User: The target is D-alanyl carrier protein 1 from Lactiplantibacillus plantarum: MTMDDTKATVLSILADLTGEDVSSNMDVNLFDEGILDSMGSVQLLLELQNQLGIEVPVSEFQRSEWDTPAKIVAKVENLQ
The starting binder is a nanobody: EVQLVESGGRLVRTGGSLRLSCAASGDTSNIDHMGWFRQAPGKEREVVAEIHVDSPKTWHADFVKGRFTISRDNAKNTVYLQMNSLKPEDTAVYYCAAIEPESVDGISLHWGQGTQVTVSS

Structure prediction before any mutation:
């Protein structure tokens, strides 16, 4: 589908997991601000698999590649 | 090496209660979260509840709020799931999980073997 559809889906997952609308701050560091933690990262990877069919093993997860909404969207778009 | 052993799963009637236990052993000093996941036949594994090791913070999935409660015994490295008002939809293998932050950038996820919960009408 389109990059806008992927972006919307990723932002919806993040909002559900964190309780925050992150779409107005695409460059916020989710880990430094305490918005996402280790368990939230596992939940994110599970939701990406469940909703988008994207498989990212937890062993390959690196926080520096996933620490802003913008990076997560870009990562997911590259993995589709 | 972290080892997780779940116990307490069994057959119960609808409306019944059950308490699951998960004992952590081995090198547990770096675990920062523990939690319960479940997997029903033909479904993907889903998170049920989580607990922070170093704070009173907990989280519960919406489909179990008001019915299930996660708790921890700090002295015994044991996490519990109190399950009340059980429904047939709760039938699944329940897995304990432990999460360690790696020193730089990654995370490690450890699983137990699972314990079967079956809820009959």
């Amino acid at each position: 589908m389109t990059m806008d559809d992927t972006k919307a889906t990723v932002l919806s997952i993040l909002a559900d997991l964190t309780g925050e609308d992150v779409s107005s701050n695409m460059d916020v560091n989710l880990f430094d601000e305490g918005i996402l933690d280790s368990m939230g990262s596992v939940q994110l990877l599970l939701e990406l698999q469940n909703q988008l069919g994207i498989e990212v093993p937890v062993s390959e997860f690196q926080r520096s590649e996933w620490d802003t909404p913008a990076k997560i969207v870009a990562k997911v778009e590259n993995l589709q | 090496e972290v080892q997780l052993v779940e116990s307490g799963g069994r057959l119960v009637r609808t409306g019944g209660s059950l308490r699951l236990s998960c004992a952590a052993s081995g090198d547990t000093s770096n675990i920062d979260h523990m939690g319960w996941f479940r997997q029903a036949p033909g479904k993907e594994r889903e998170v049920v509840a989580e607990i922070h090791v170093d704070s009173p913070k907990t989280w519960h999935a919406d489909f179990v709020k008001g019915r299930f409660t996660i708790s921890r015994d700090n002295a015994k490295n044991t996490v519990y799931l109190q399950m009340n008002s059980l429904k047939p939809e709760d039938t699944a293998v329940y897995y304990c999980a432990a999460i360690e932050p790696e020193s730089v950038d990654g995370i490690s996820l450890h699983w137990g073997q699972g314990t079967q919960v079956t809820v009959s009408s």
Where do they meet?

Reply: The site spans the target's helical stretch from Ser38 to Asn50, neighbouring Asp37, and the segment from Val58 to Ser64. The nanobody, numbered sequentially rather than by an antibody scheme, meets it mainly through CDR3 and framework residues. All structures and outcomes here are predictions, with no measurements behind them. Each variant is made from the best design so far, the template.

User: Does I107F retain, exceed or fall short of the template's binding?

Reply: It is predicted to retain it, so the template stays. In CDR3, Ile107 rests against the target's Ser38, Val58 and Phe61. The variant cannot be placed reliably, leaving the ring's contacts unknown.

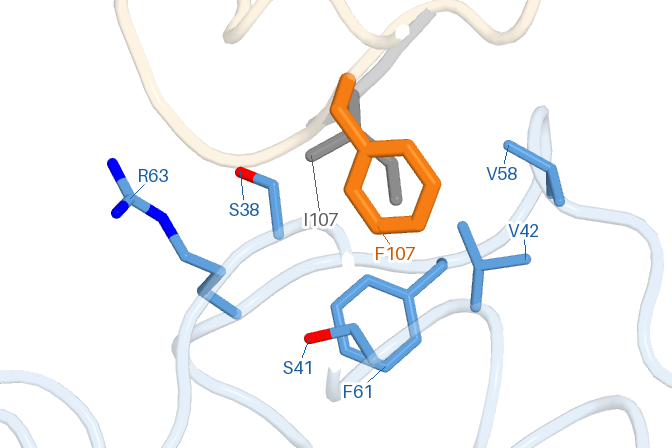
I107F, with the old side chain gray, the new one orange, and target residues including Ser38, Val58 and Phe61 blue. These views use one predicted model apiece and draw its polar contacts as dashes; the text counts only contacts that most of the models share.

User: How does D32E fare against the template?

Reply: About equally, by prediction, and it is not kept. In CDR1, Asp32 only grazes target Ser38. The longer glutamate hydrogen-bonds to it and forms a salt bridge with target Arg63, without evident benefit.

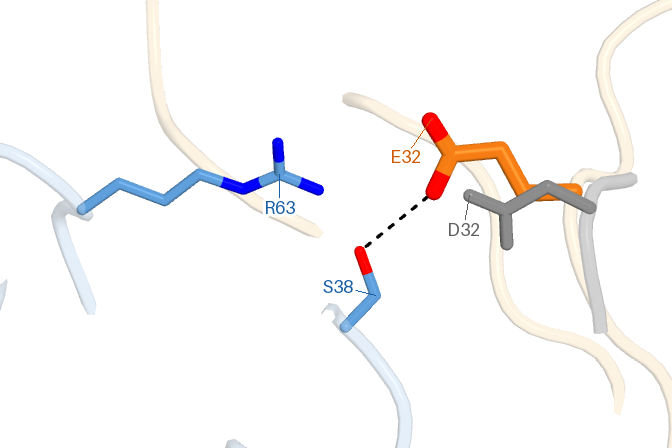
D32E beside target Ser38 and Arg63.

User: Is H33S + I107F harmful or helpful?

Reply: Helpful, the predictions suggest, and this becomes the template. In CDR1, His33 contacts target Asp37 and Met39, whereas the small serine only brushes Met39. Phe107 keeps isoleucine's partners and adds target Ser41 and Val42. Since I107F alone is neutral, the gain presumably comes from H33S or from the combination.

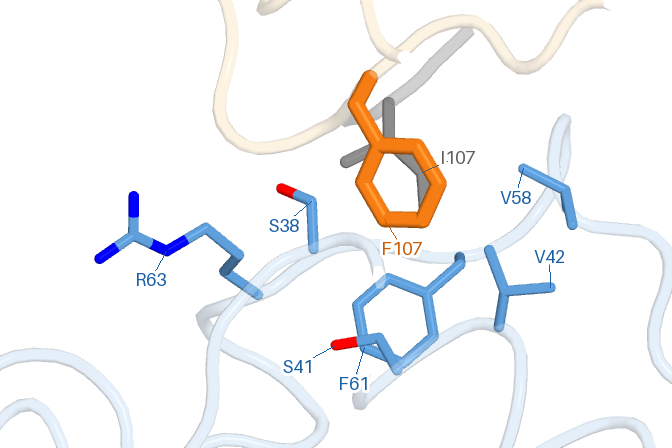
I107F among target residues including Ser38, Ser41, Val42, Val58 and Phe61.

User: True or false: D105E + L109A binds less tightly than the template.

Reply: False; predicted binding is roughly equal, and neither CDR3 edit is kept. Like Asp105, glutamate pairs its backbone with target Arg63 and hydrogen-bonds to Ser64. Alanine gives up most of Leu109's packing against target Val42 and Val58, though the edits might offset each other.

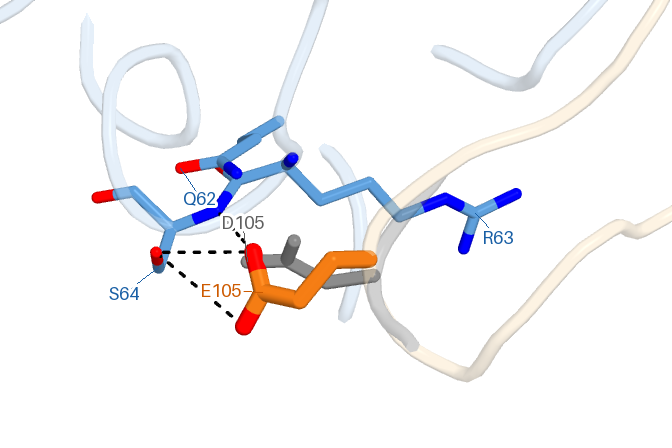
D105E beside target Gln62, Arg63 and Ser64.

User: Does D105S match, exceed or fall short of the template?

Reply: Its predicted binding falls short. No reliable arrangement emerges, so one can only infer that serine is too short to replace aspartate against target Gln62, Arg63 and Ser64.

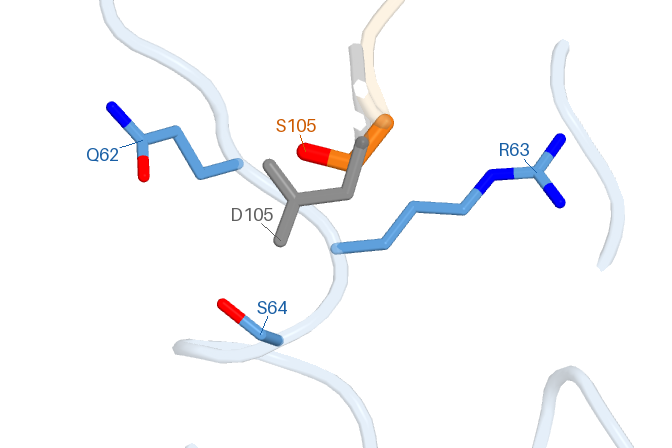
D105S beside target Gln62, Arg63 and Ser64.

User: Briefly, how does S108A fare?

Reply: Worse, as modelled. Neither side chain at this CDR3 position touches the target consistently. Elsewhere, binder Val47 loses a backbone hydrogen bond to target Gln43 while other contacts form, so the contacts offer no clear explanation.

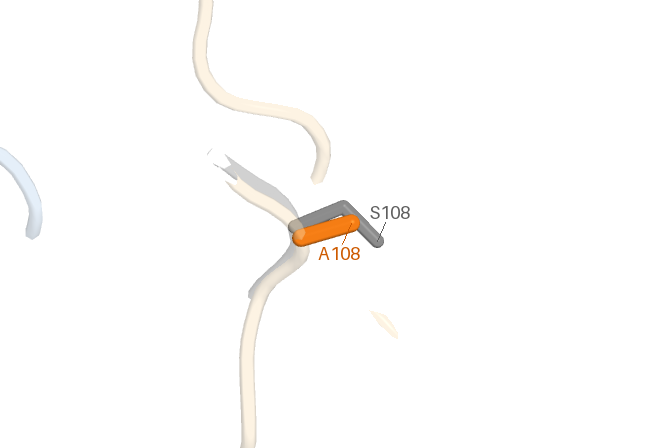
S108A, with no target residue close enough to show.

User: Does D105N harm or help?

Reply: Neither, by prediction, so Asp105 stays. Asparagine has nearly the same shape and preserves the hydrogen bonds to target Arg63 and Ser64, adding one to Gln62. The negative charge therefore seems dispensable.

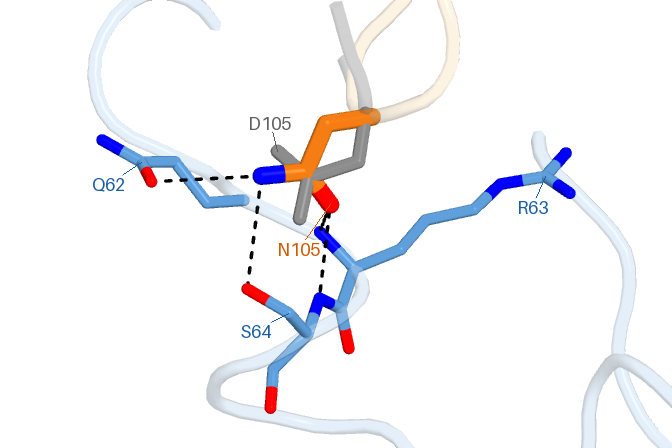
D105N beside target Gln62, Arg63 and Ser64.

User: True or false: D105W weakens binding.

Reply: True, it is predicted to bind far less tightly, and its placement is uncertain. The bulky indole probably cannot fit where aspartate hydrogen-bonds to the target's Arg63 and Ser64.

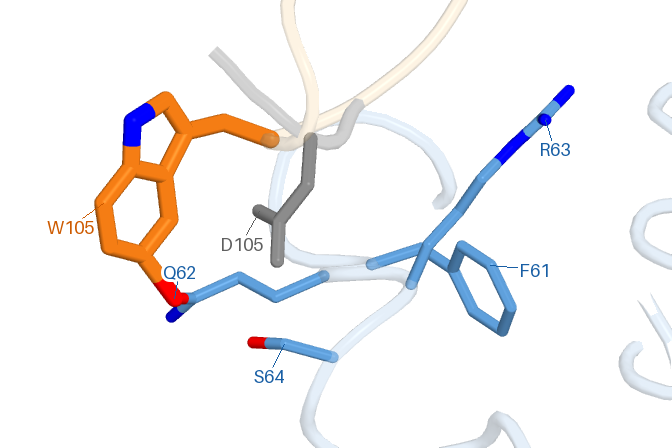
D105W beside target Phe61, Gln62, Arg63 and Ser64.

User: Does D105Q retain, exceed or fall short of the template's binding?

Reply: It falls short in the predictions. The hydrogen bonds survive, but packing against target Arg63 goes, and binder Leu109 leaves target Val58. Glutamate is equally long and was tolerated alongside L109A, so length alone is an unlikely cause.

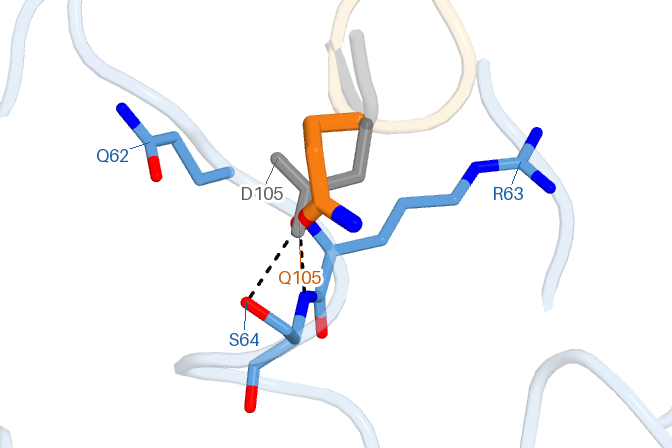
D105Q beside target Gln62, Arg63 and Ser64.

User: How does G106R compare with the template?

Reply: It is predicted to fare far better and becomes the template. In CDR3, Gly106 merely skims target Phe61. Arginine hydrogen-bonds to the backbone of target Ser59, and both lies against and hydrogen-bonds to target Gln62. A large side chain plausibly uses surface that glycine leaves uncovered.

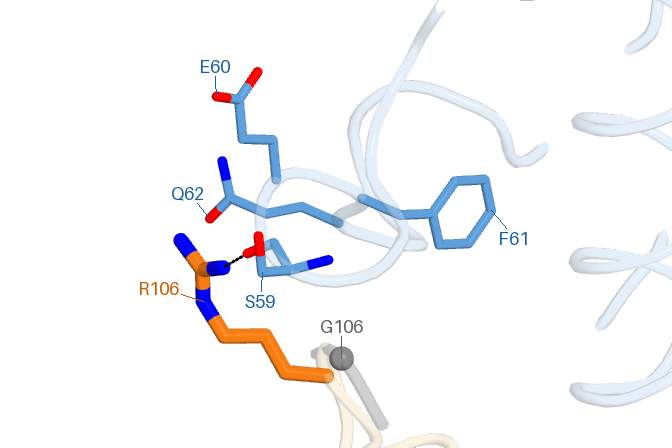
G106R beside target Ser59, Glu60, Phe61 and Gln62.

User: On this template, is D32E harmful or helpful?

Reply: Neither, as computed, so it is left out. Asp32 has no lasting contact here, and glutamate only just reaches target Ser38 and Arg63, suggesting a peripheral position.

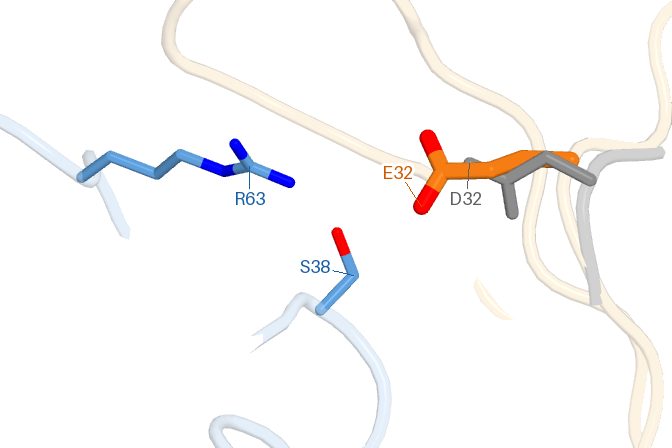
D32E near target Ser38 and Arg63.

User: True or false: D32E + H52K binds less tightly than the template.

Reply: True, predicted binding is weaker. In CDR2, His52 hardly meets target Asp37, while lysine forms a salt bridge with it; Glu32 just grazes target Ser38. Because D32E alone is neutral, H52K is the likely cause. Binder Glu44 also comes near the like-charged target Glu47, which may help outweigh the bridge.

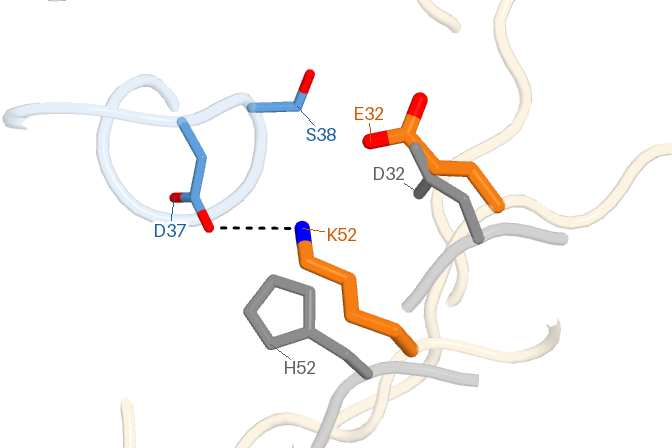
D32E + H52K beside target Asp37 and Ser38.

User: Does R106F match, exceed or fall short of the template?

Reply: It is expected to match it, so Arg106 stays. Phenylalanine loses arginine's hydrogen bonds but lies against target Phe61 and Gln62. Both side chains cover Gln62, suggesting that coverage matters more than positive charge.

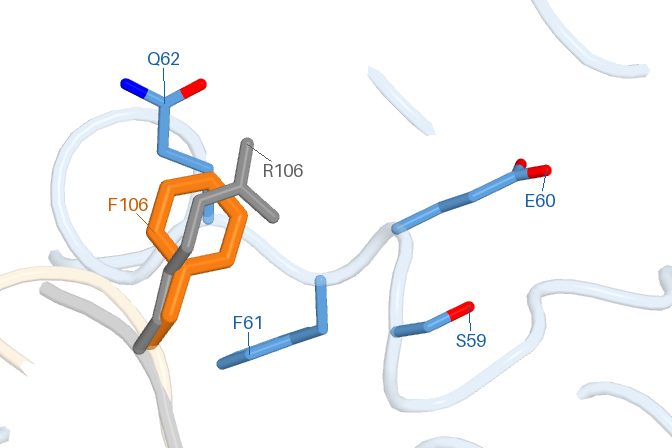
R106F beside target Ser59, Glu60, Phe61 and Gln62.

User: How does E50F fare?

Reply: Far worse, by prediction. In CDR2, Glu50 touches target Met39 and sits near the like charge of Asp37. Phenylalanine removes that apparent repulsion and still touches Met39, but binder Phe37 loses its own contact with Met39, and binder Arg106 lets go of target Gln62. The ring may shift the wider interface.

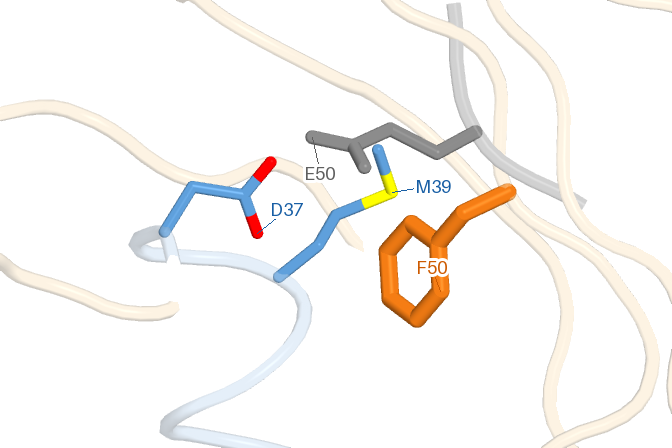
E50F beside target Asp37 and Met39.

User: Is L109V harmful or helpful?

Reply: Slightly helpful in the predictions, and it joins the template. Leu109 touches target Val42 and Val58. Valine keeps only Val58, while the binder's framework Trp111 settles against Val42, perhaps because the smaller side chain leaves room.

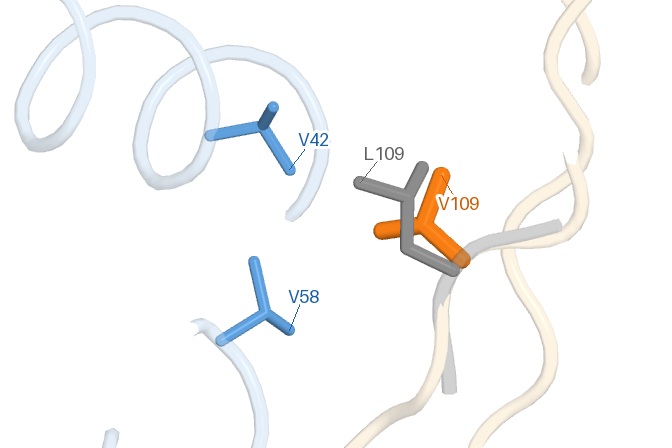
L109V beside target Val42 and Val58.

User: True or false: D105E alone weakens this template's binding.

Reply: False; modelled binding is about equal, and Asp105 stays. Glutamate loses packing against target Gln62 and Arg63 but keeps the hydrogen bonds to Arg63 and Ser64. Across these variants, either aspartate's shape or its charge seems to suffice.

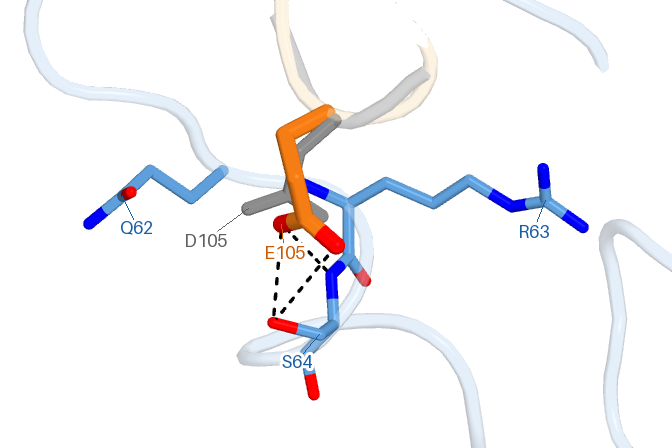
D105E near target Gln62, Arg63 and Ser64.

User: Does S108A + V109I retain, exceed or fall short of the template's binding?

Reply: It is predicted to retain it, and the template stands. Position 108 still makes no steady contact. Isoleucine adds target Val42 to valine's contact with Val58, but binder Trp111 loses Val42, and binder Arg106 loses its hydrogen bond to target Gln62. The two edits' effects cannot be separated.

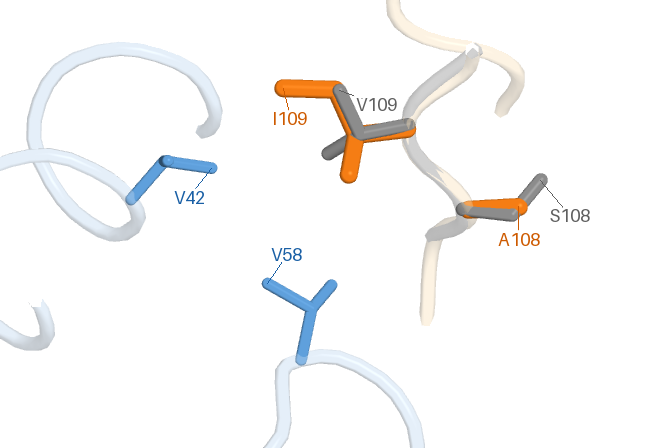
S108A + V109I with target Val42 and Val58.

User: Which design comes out best overall?

Reply: H33S + G106R + I107F + L109V, predicted to bind far better than the start: EVQLVESGGRLVRTGGSLRLSCAASGDTSNIDSMGWFRQAPGKEREVVAEIHVDSPKTWHADFVKGRFTISRDNAKNTVYLQMNSLKPEDTAVYYCAAIEPESVDRFSVHWGQGTQVTVSS

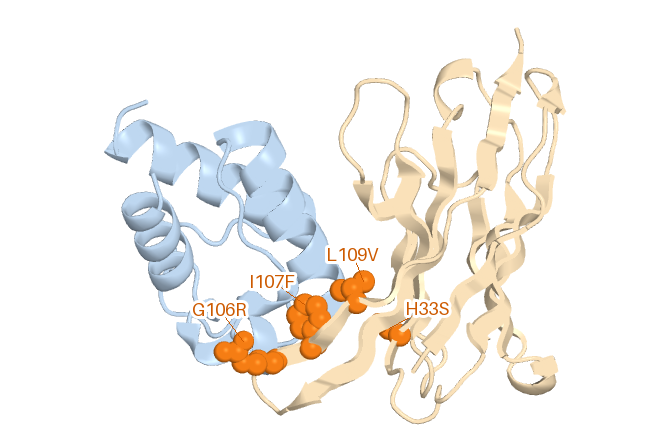
The final complex, with the target pale blue, the binder pale orange, and side chains that differ from the start as orange spheres.

User: What does this target want from a binder?

Reply: The predictions favor a CDR3 that hydrogen-bonds along target Gln62 to Ser64 while covering hydrophobic Val42, Val58 and Phe61. On the binder, that means aspartate, asparagine or glutamate at 105, and a large side chain such as arginine or phenylalanine at 106. They also favor phenylalanine at 107 together with serine at 33 and, slightly, valine at 109. Binder Phe37, Val47, Glu50, Ile99 and Trp111 complete the interface along the target helix bearing Met39 and Val42.

They disfavor serine, glutamine and especially tryptophan at binder position 105, phenylalanine at 50, and probably lysine at 52. Serine is the safer choice at 108, despite lacking steady contacts. Adding a salt bridge or removing a like-charge pair does not by itself ensure better predicted binding, so judge each edit by what happens across the whole interface.